Target, a bacterial PadR N-terminal domain-containing transcription regulator: MIKFFLLKVLYKDKESYGYKIVKRIEELSEGLCRPTESTIYPALEQLKKGGYVEVRKESAGARVKKIYALNESGRSVYRAAAKAYGEIIPLLREAIML

Starting antibody Fv: VH: QVQLQESGPGLVKPSETLSLTCTVSGFSIRGYGSHWVRQAPGKGLEWLGVIDIFVVPDYNTPFTSRLTISVDTSKNQFSLKLSSVTAADTAVYYCARVYDGGLGHWGQGTLVTVSS VL: EIVLTQSPDFQSVTPKEKVTITCRASQSVRSSLHWYQQKPDQSPKLLIKHASELASGIPSRFSGSGSGTDFTLTINSLEAEDAATYYCQQSFYFPQTFGQGTKLEIK

Predicted structure:
Amino acid sequence: MIKFFLLKVLYKDKESYGYKIVKRIEELSEGLCRPTESTIYPALEQLKKGGYVEVRKESAGARVKKIYALNESGRSVYRAAAKAYGEIIPLLREAIML
Amino acid sequence: QVQLQESGPGLVKPSETLSLTCTVSGFSIRGYGSHWVRQAPGKGLEWLGVIDIFVVPDYNTPFTSRLTISVDTSKNQFSLKLSSVTAADTAVYYCARVYDGGLGHWGQGTLVTVSS
Amino acid sequence: EIVLTQSPDFQSVTPKEKVTITCRASQSVRSSLHWYQQKPDQSPKLLIKHASELASGIPSRFSGSGSGTDFTLTINSLEAEDAATYYCQQSFYFPQTFGQGTKLEIK
Repeated sequence: MIKFFLLKVLYKDKESYGYKIVKRIEELSEGLCRPTESTIYPALEQLKKGGYVEVRKESAGARVKKIYALNESGRSVYRAAAKAYGEIIPLLREAIML
Repeated sequence: QVQLQESGPGLVKPSETLSLTCTVSGFSIRGYGSHWVRQAPGKGLEWLGVIDIFVVPDYNTPFTSRLTISVDTSKNQFSLKLSSVTAADTAVYYCARVYDGGLGHWGQGTLVTVSS
Repeated sequence: EIVLTQSPDFQSVTPKEKVTITCRASQSVRSSLHWYQQKPDQSPKLLIKHASELASGIPSRFSGSGSGTDFTLTINSLEAEDAATYYCQQSFYFPQTFGQGTKLEIK
């Protein structure tokens, strides 16, 4: 779940950094998913090791930001995941009869 | 401990289909990109394409009409078919997979010669 | 398609010298640039990932730098075993592409 929202944020925003990613996940999930920076960094590292994201360092005043972006593999996986969720959600709604 | 091994015919006639299988042991191919790369004799590396378990394969542009990459997760294998081959398709074919953020695991390569 | 142009194509070098190989991308690939070593009759081997991160098990005499369009592989104090062909590869766009290669030989 957290990895899907990470892909979604980076797909929509092109690039982002820890604090901003946390805020965007909360916004895109309408408050239902409220991660912390400590929660997202392990997931970002897994996506980097899997070859889906890349990171660059940028100076921001006295601090260094890590700026994350999807590469094409990450963009391709996000498109496939978004399509799969779009196809399964109507079936789940029907099965639950909410 | 992870091993990738290409297998298939080493000689293919022009206009026929080149078919190779990569068998992966010591690691699951699920959730990681499985790539094919080739190298003509004396030439550089050429990326052919990739398949992830959750996505449609992505091919290098010159090969989109001739190349099929597929996966069999139950056998931990992925395969390449290249149709309508010519002498220009003579190369060492490598399977590779993402490990440690890049193509960290490679097979030993198999030479495929296209000749009458 | 992203073209990666390496320089030089070929270099003959003396052991223990510092070697620099460059890779220039036709468009920014950010930090999605990787370096591989290929010895004769062997498969390529990942050296540097994400422009500057040393891959597992690679000697520290290898380093990478750069971002965007201009990248450098450095071998500090060349060893005889480093005679090989070196390739850069970008993974930011499909199709993924390799540079044409740089062959290093030992004098």

The site combined helical stretches around Lys48 and from Glu72 to Ala80, a strand carrying Glu54 and Arg56, and the loop residues Glu15, Tyr52 and Asn71. Antibody residues are prefixed H: (heavy) or L: (light), target residues have no prefix, and each chain is numbered sequentially. All structures and outcomes were computed, and none was measured in a laboratory. Each mutant was compared with the parent sequence, the best design up to that point.

## Mutant 1

H:D52F, L:S31V and L:F94M replaced an aspartate hydrogen-bonded to Tyr52, a serine sharing a backbone hydrogen bond with Glu54, and a phenylalanine resting on Glu72 and Ser73. The mutant was far less likely to bind, by the model. No reliable complex emerged, so contacts could not explain the loss.

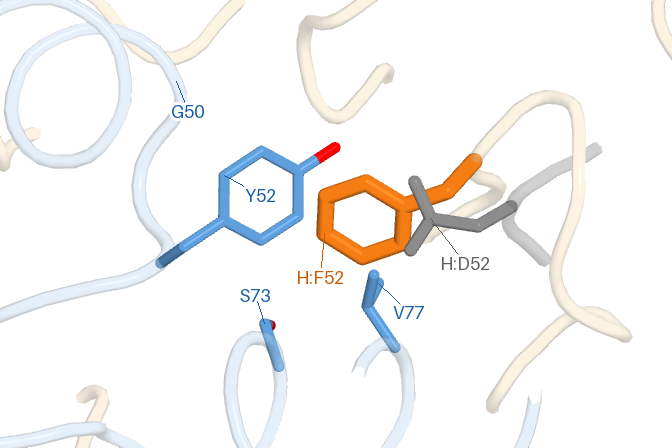
H:D52F near Tyr52, Ser73 and Val77, with the old side chain gray, the new one orange and target residues blue. Each close-up shows one of several predicted models, with close polar atoms joined by dashes; the text follows the consensus of the predictions, so the two can differ.

## Mutant 2

H:D52S and L:F94K revisited two of those positions, while L:F92S removed a ring lying against Glu54 and Asn71. Predicted binding was much weaker. The antibody could not be placed with confidence, perhaps because two aromatic contacts had been removed at once.

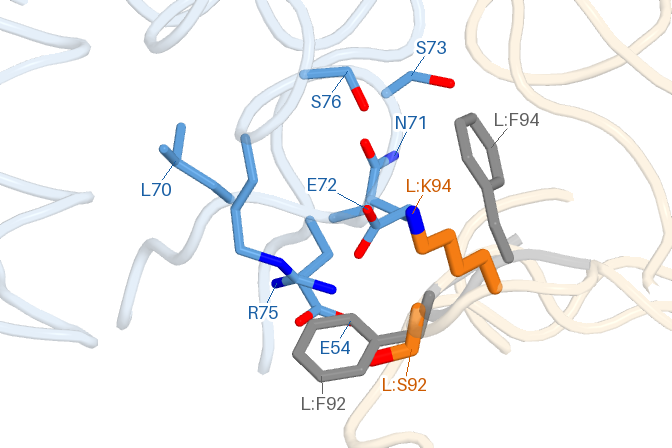
L:F92S and L:F94K, with Glu54, Asn71, Glu72 and Ser73.

## Mutant 3

H:V98N changed a valine that touched Gly50, and L:F94N changed the ring over Glu72 and Ser73. The pair was predicted to bind more tightly and became the parent sequence. H:Asn98 reached both Gly50 and Gly51, and L:Asn94 formed a backbone hydrogen bond with Glu72. H:Gly33 gained a main-chain bond to Gly50, while H:Gly31 and H:Gly101 lost their bonds to Tyr52 and Lys49. Small amides may suit such exposed backbone, although neither substitution was tested alone.

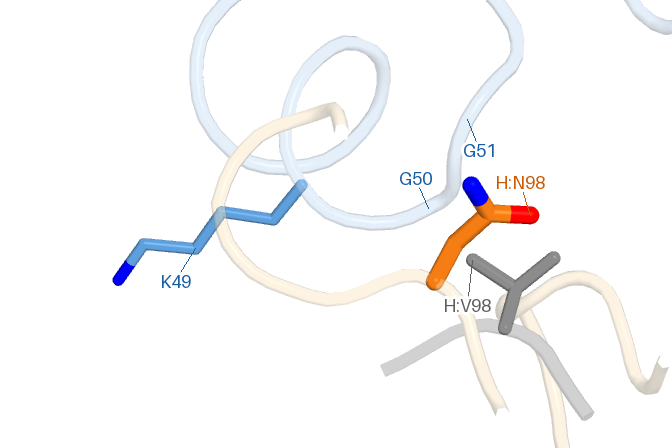
H:V98N beside Lys49, Gly50 and Gly51.

## Mutant 4

H:D52H altered only the aspartate that lay against Tyr52 and hydrogen-bonded to it. Modelled binding tightened, and the histidine was kept. It preserved both contacts, added a hydrogen bond to Ser73, and pressed against Ser73 and Val77. Imidazole probably suited this partly polar patch by offering a flat surface and hydrogen-bonding nitrogens together.

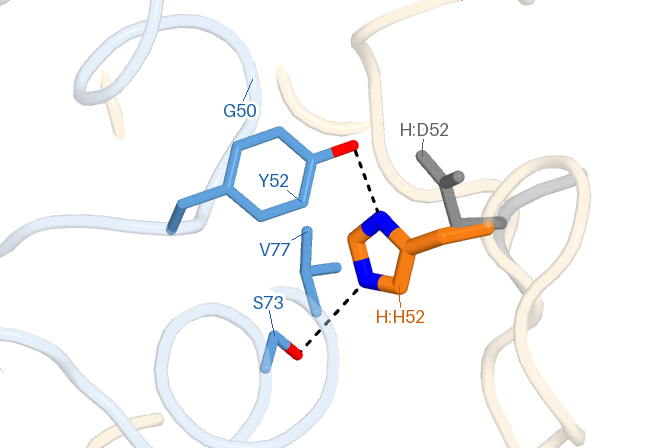
H:D52H among Gly50, Tyr52, Ser73 and Val77.

## Mutant 5

L:E53D shortened the salt-bridge partner of Lys48, and L:F92V replaced the ring on Glu54 and Asn71. The model made binding far less likely. L:Asp53 paired with Lys57 instead, and L:Val92 kept only its main-chain bond to Glu72. L:Arg30 also lost its salt bridge to Glu15. Valine was probably too small to cover the same surface, though the altered ion pair may have contributed.

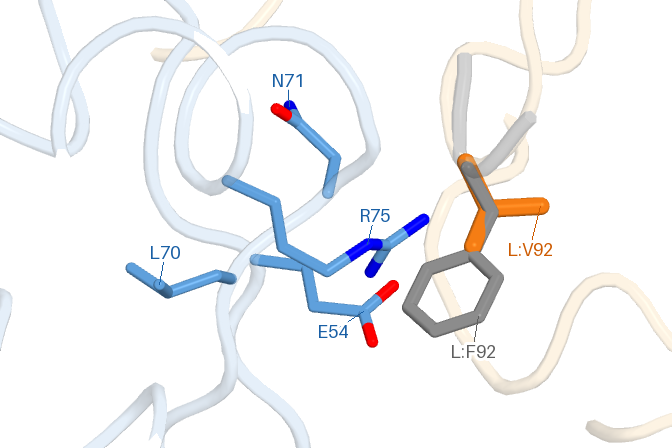
L:F92V with Glu54, Leu70, Asn71 and Arg75.

## Mutant 6

H:H52I exchanged the histidine bonded to Tyr52 and Ser73 for a purely aliphatic residue. This mutant was predicted to bind more weakly. Isoleucine still touched Tyr52, Ser73 and Val77 but made neither hydrogen bond, and nearby main-chain bonds to Lys49 and Gly50 disappeared. Filling the space was apparently only part of what histidine contributed.

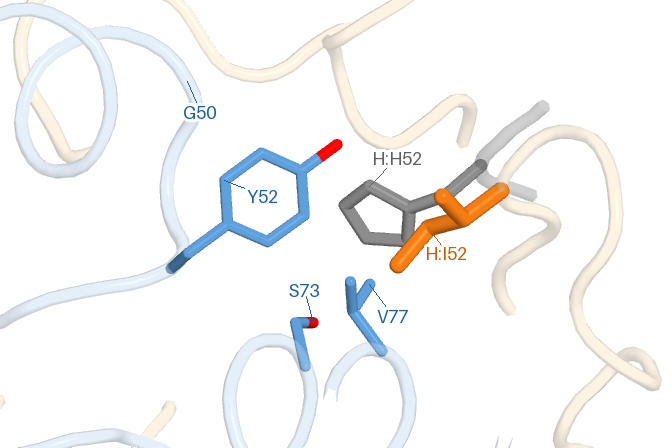
H:H52I facing Tyr52, Ser73 and Val77.

## Mutant 7

H:G33H and H:Y99W enlarged residues whose main chains bonded to Gly50 and Lys49, respectively, and L:Y93N replaced a tyrosine that grazed Glu72 and Arg75. Computed binding fell steeply, leaving no trustworthy arrangement to inspect. Crowding where glycine had approached the target backbone was one possible cause.

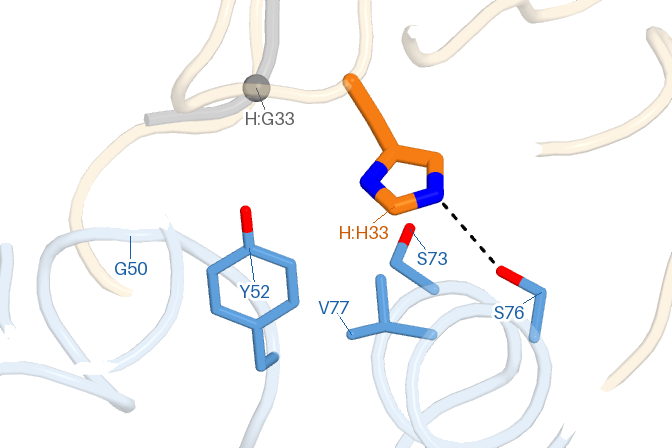
H:G33H near Gly50 and Tyr52.

## Mutant 8

H:I53G removed a side chain with no lasting contact, L:S31F enlarged one beside Glu54 and Arg56, and L:N94F restored the original ring at Glu72. By the model, this mutant was more likely to bind, and all three substitutions were carried forward. L:Phe31 kept the serine's contacts, L:Phe94 traded a backbone hydrogen bond for contact with Ser73, and H:Gly101 gained a main-chain bond to Lys48. Broader aromatic coverage may have helped, but both asparagine and phenylalanine at L:94 had now appeared in improved mutants, leaving the preference there unresolved.

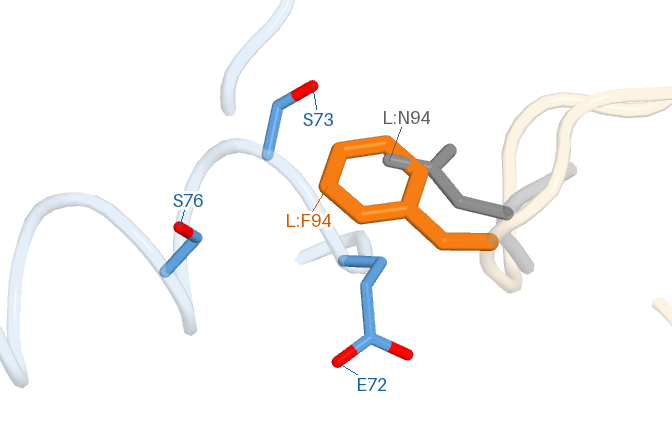
L:N94F beside Glu72, Ser73 and Ser76.

## Mutant 9

H:V55F, L:E53V and L:F94K changed a valine brushing Ala80, the glutamate paired with Lys48, and the restored ring. Much weaker binding was predicted. Neither H:Phe55 nor L:Val53 held a steady contact, and L:Lys94 touched Glu72 without forming a salt bridge. Losing both an ion pair and the contact with Ser73 plausibly accounted for the decline.

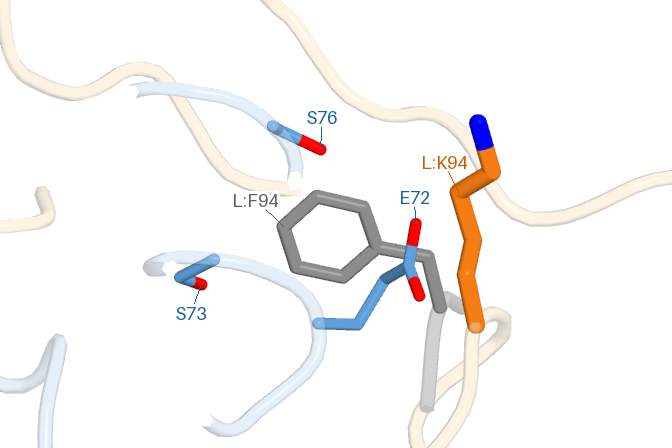
L:F94K with Glu72, Ser73 and Ser76.

## Mutant 10

H:G33S modified the glycine bonded to Gly50, and H:S34V its neighbour, which had no stable target contact. Predicted binding was essentially unchanged, and the parent sequence stayed. The bond from H:33 to Gly50 was lost, as was that from H:His52 to Tyr52. However, H:Asn98 gained bonds to the backbone of Lys49 and Gly50, which may have compensated.

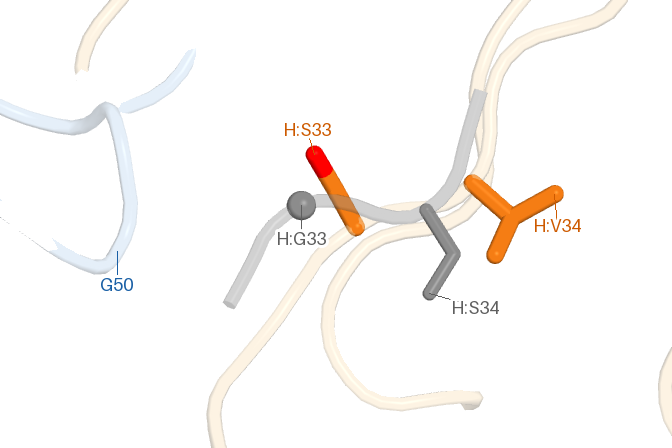
H:G33S and H:S34V near Gly50.

## Mutant 11

H:R30S and H:F54G trimmed two residues lacking persistent contacts, and H:Y99D replaced a tyrosine that skimmed Lys49. The mutant was predicted to bind more tightly and became the parent sequence. None of the new residues engaged the target steadily. Instead, H:Val56 settled onto Val77 and Ala80, and H:Asn98 bonded to the Lys49 backbone, while H:Tyr32 and H:Gly33 lost contacts with Gly50 and H:His52 lost its bond to Tyr52. The benefit was probably indirect, arising from repositioned loops.

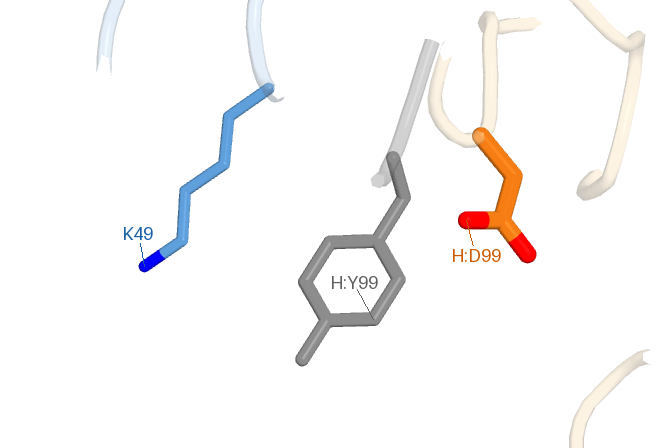
H:Y99D near Lys49.

## Mutant 12

H:H52F replaced the histidine bonded to Ser73, L:R30Y the arginine bridging Glu15 and Glu54, and L:F94S the ring on Glu72 and Ser73. Binding became far less likely in the model, which found no dependable orientation. Three established contact residues had changed together, so their effects could not be separated.

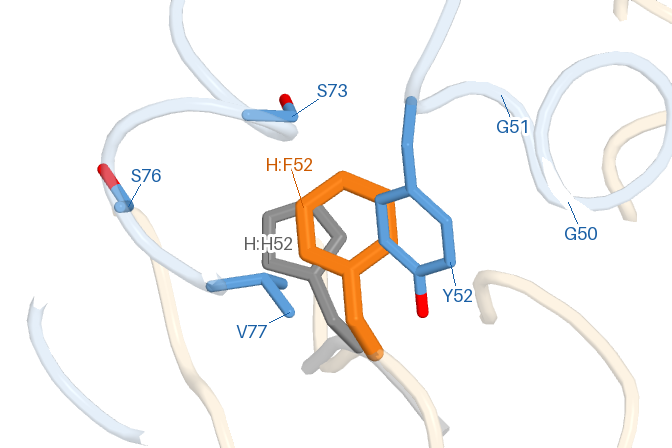
H:H52F amid Tyr52, Ser73 and Val77.

## Mutant 13

L:R30K kept the positive charge facing Glu15 and Glu54, and L:F92H kept a ring at the position covering Glu54 and Asn71. The pair was predicted to bind much more weakly. L:Lys30 formed neither salt bridge. L:His92 retained the backbone bonds to Glu72 and Arg75 but exchanged its packing for a hydrogen bond to Glu54. Charge alone seemed insufficient, perhaps because arginine's broad guanidinium group spans two carboxylates more readily, although the lost packing may also have mattered.

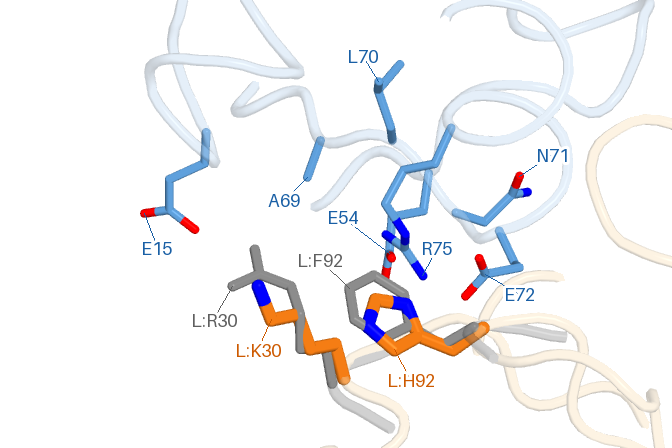
L:F92H and L:R30K with Glu15, Glu54, Asn71 and Glu72.

## Mutant 14

H:D100P removed an aspartate paired with Lys48, and L:R30Y removed the arginine paired with Glu15 and Glu54. Modelled affinity dropped sharply. H:Pro100 leaned on Lys49, L:Tyr30 scarcely reached Glu15, and L:Phe31 and L:Ser32 lost backbone bonds with Glu54. The likely cause was the loss of complementary charges in both chains.

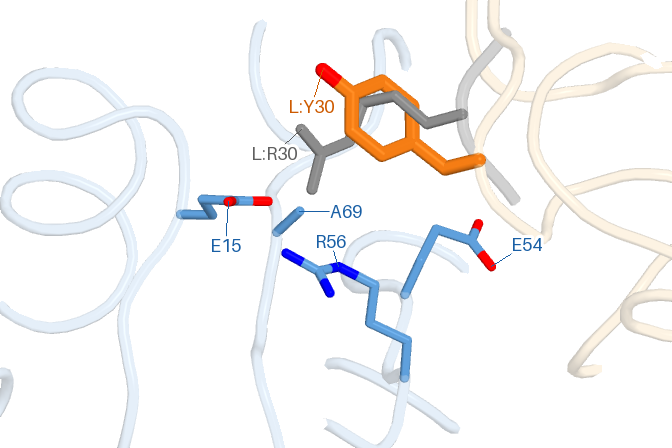
L:R30Y near Glu15, Glu54 and Arg56.

## Mutant 15

H:D58I replaced the hydrogen-bond partner of Ser76, and L:S91T enlarged a serine at the fringe of Asn71 and Glu72. This mutant was far less likely to bind, by the model. L:Thr91 remained peripheral, whereas H:Ile58 lost the hydrogen bond, and heavy-chain contacts with Val77 and Ala80 disappeared. The aspartate may have held its loop against the helix, although it was not tested alone.

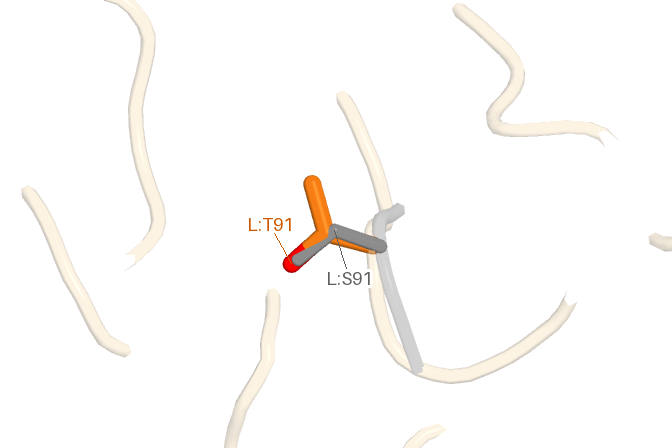
L:S91T, with no target residue close enough to be drawn.

## The resulting design

Mutant 11 was the best design overall and was predicted to bind far more tightly than the starting antibody. It carried H:R30S, H:D52H, H:I53G, H:F54G, H:V98N, H:Y99D and L:S31F.

Final sequence: VH: QVQLQESGPGLVKPSETLSLTCTVSGFSISGYGSHWVRQAPGKGLEWLGVIHGGVVPDYNTPFTSRLTISVDTSKNQFSLKLSSVTAADTAVYYCARNDDGGLGHWGQGTLVTVSS VL: EIVLTQSPDFQSVTPKEKVTITCRASQSVRFSLHWYQQKPDQSPKLLIKHASELASGIPSRFSGSGSGTDFTLTINSLEAEDAATYYCQQSFYFPQTFGQGTKLEIK

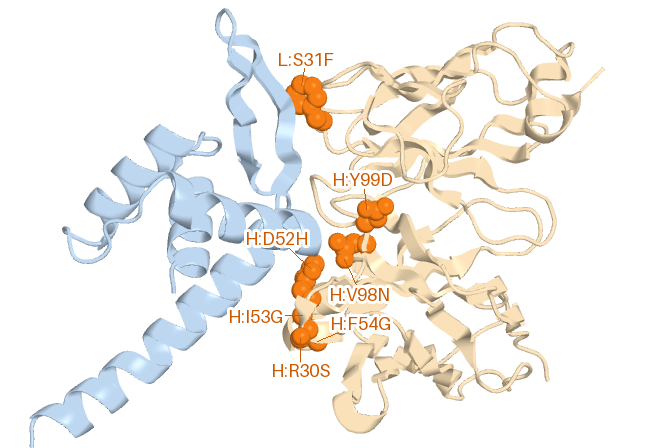
The final complex, with the target pale blue, the antibody pale orange and side chains that differ from the start as orange spheres.

The predictions favored a polar ring at H:52, where histidine packed against Tyr52 and Val77 while bonding to Ser73. This was the only preference isolated by single substitutions. Along the same helix, the favored design offered Ser76 a hydrogen-bond acceptor, H:Asp58, and met Val77 and Ala80 with the small hydrophobic H:Val56. It also presented an amide, H:Asn98, to the backbone of Lys49 and Gly50, and a carboxylate, H:Asp100, to Lys48.

In the light chain, the predictions favored arginine at L:30 between Glu15 and Glu54, and phenylalanine at L:92 over Glu54 and Asn71. Rings at L:31 and L:94 fitted, with less evidence that they were needed. By the model, the changes to avoid were those that broke the salt bridges, replaced L:Phe92 with a smaller or more polar residue, put lysine at L:94, or exchanged the hydrogen-bonding groups at H:52 and H:58 for hydrocarbon.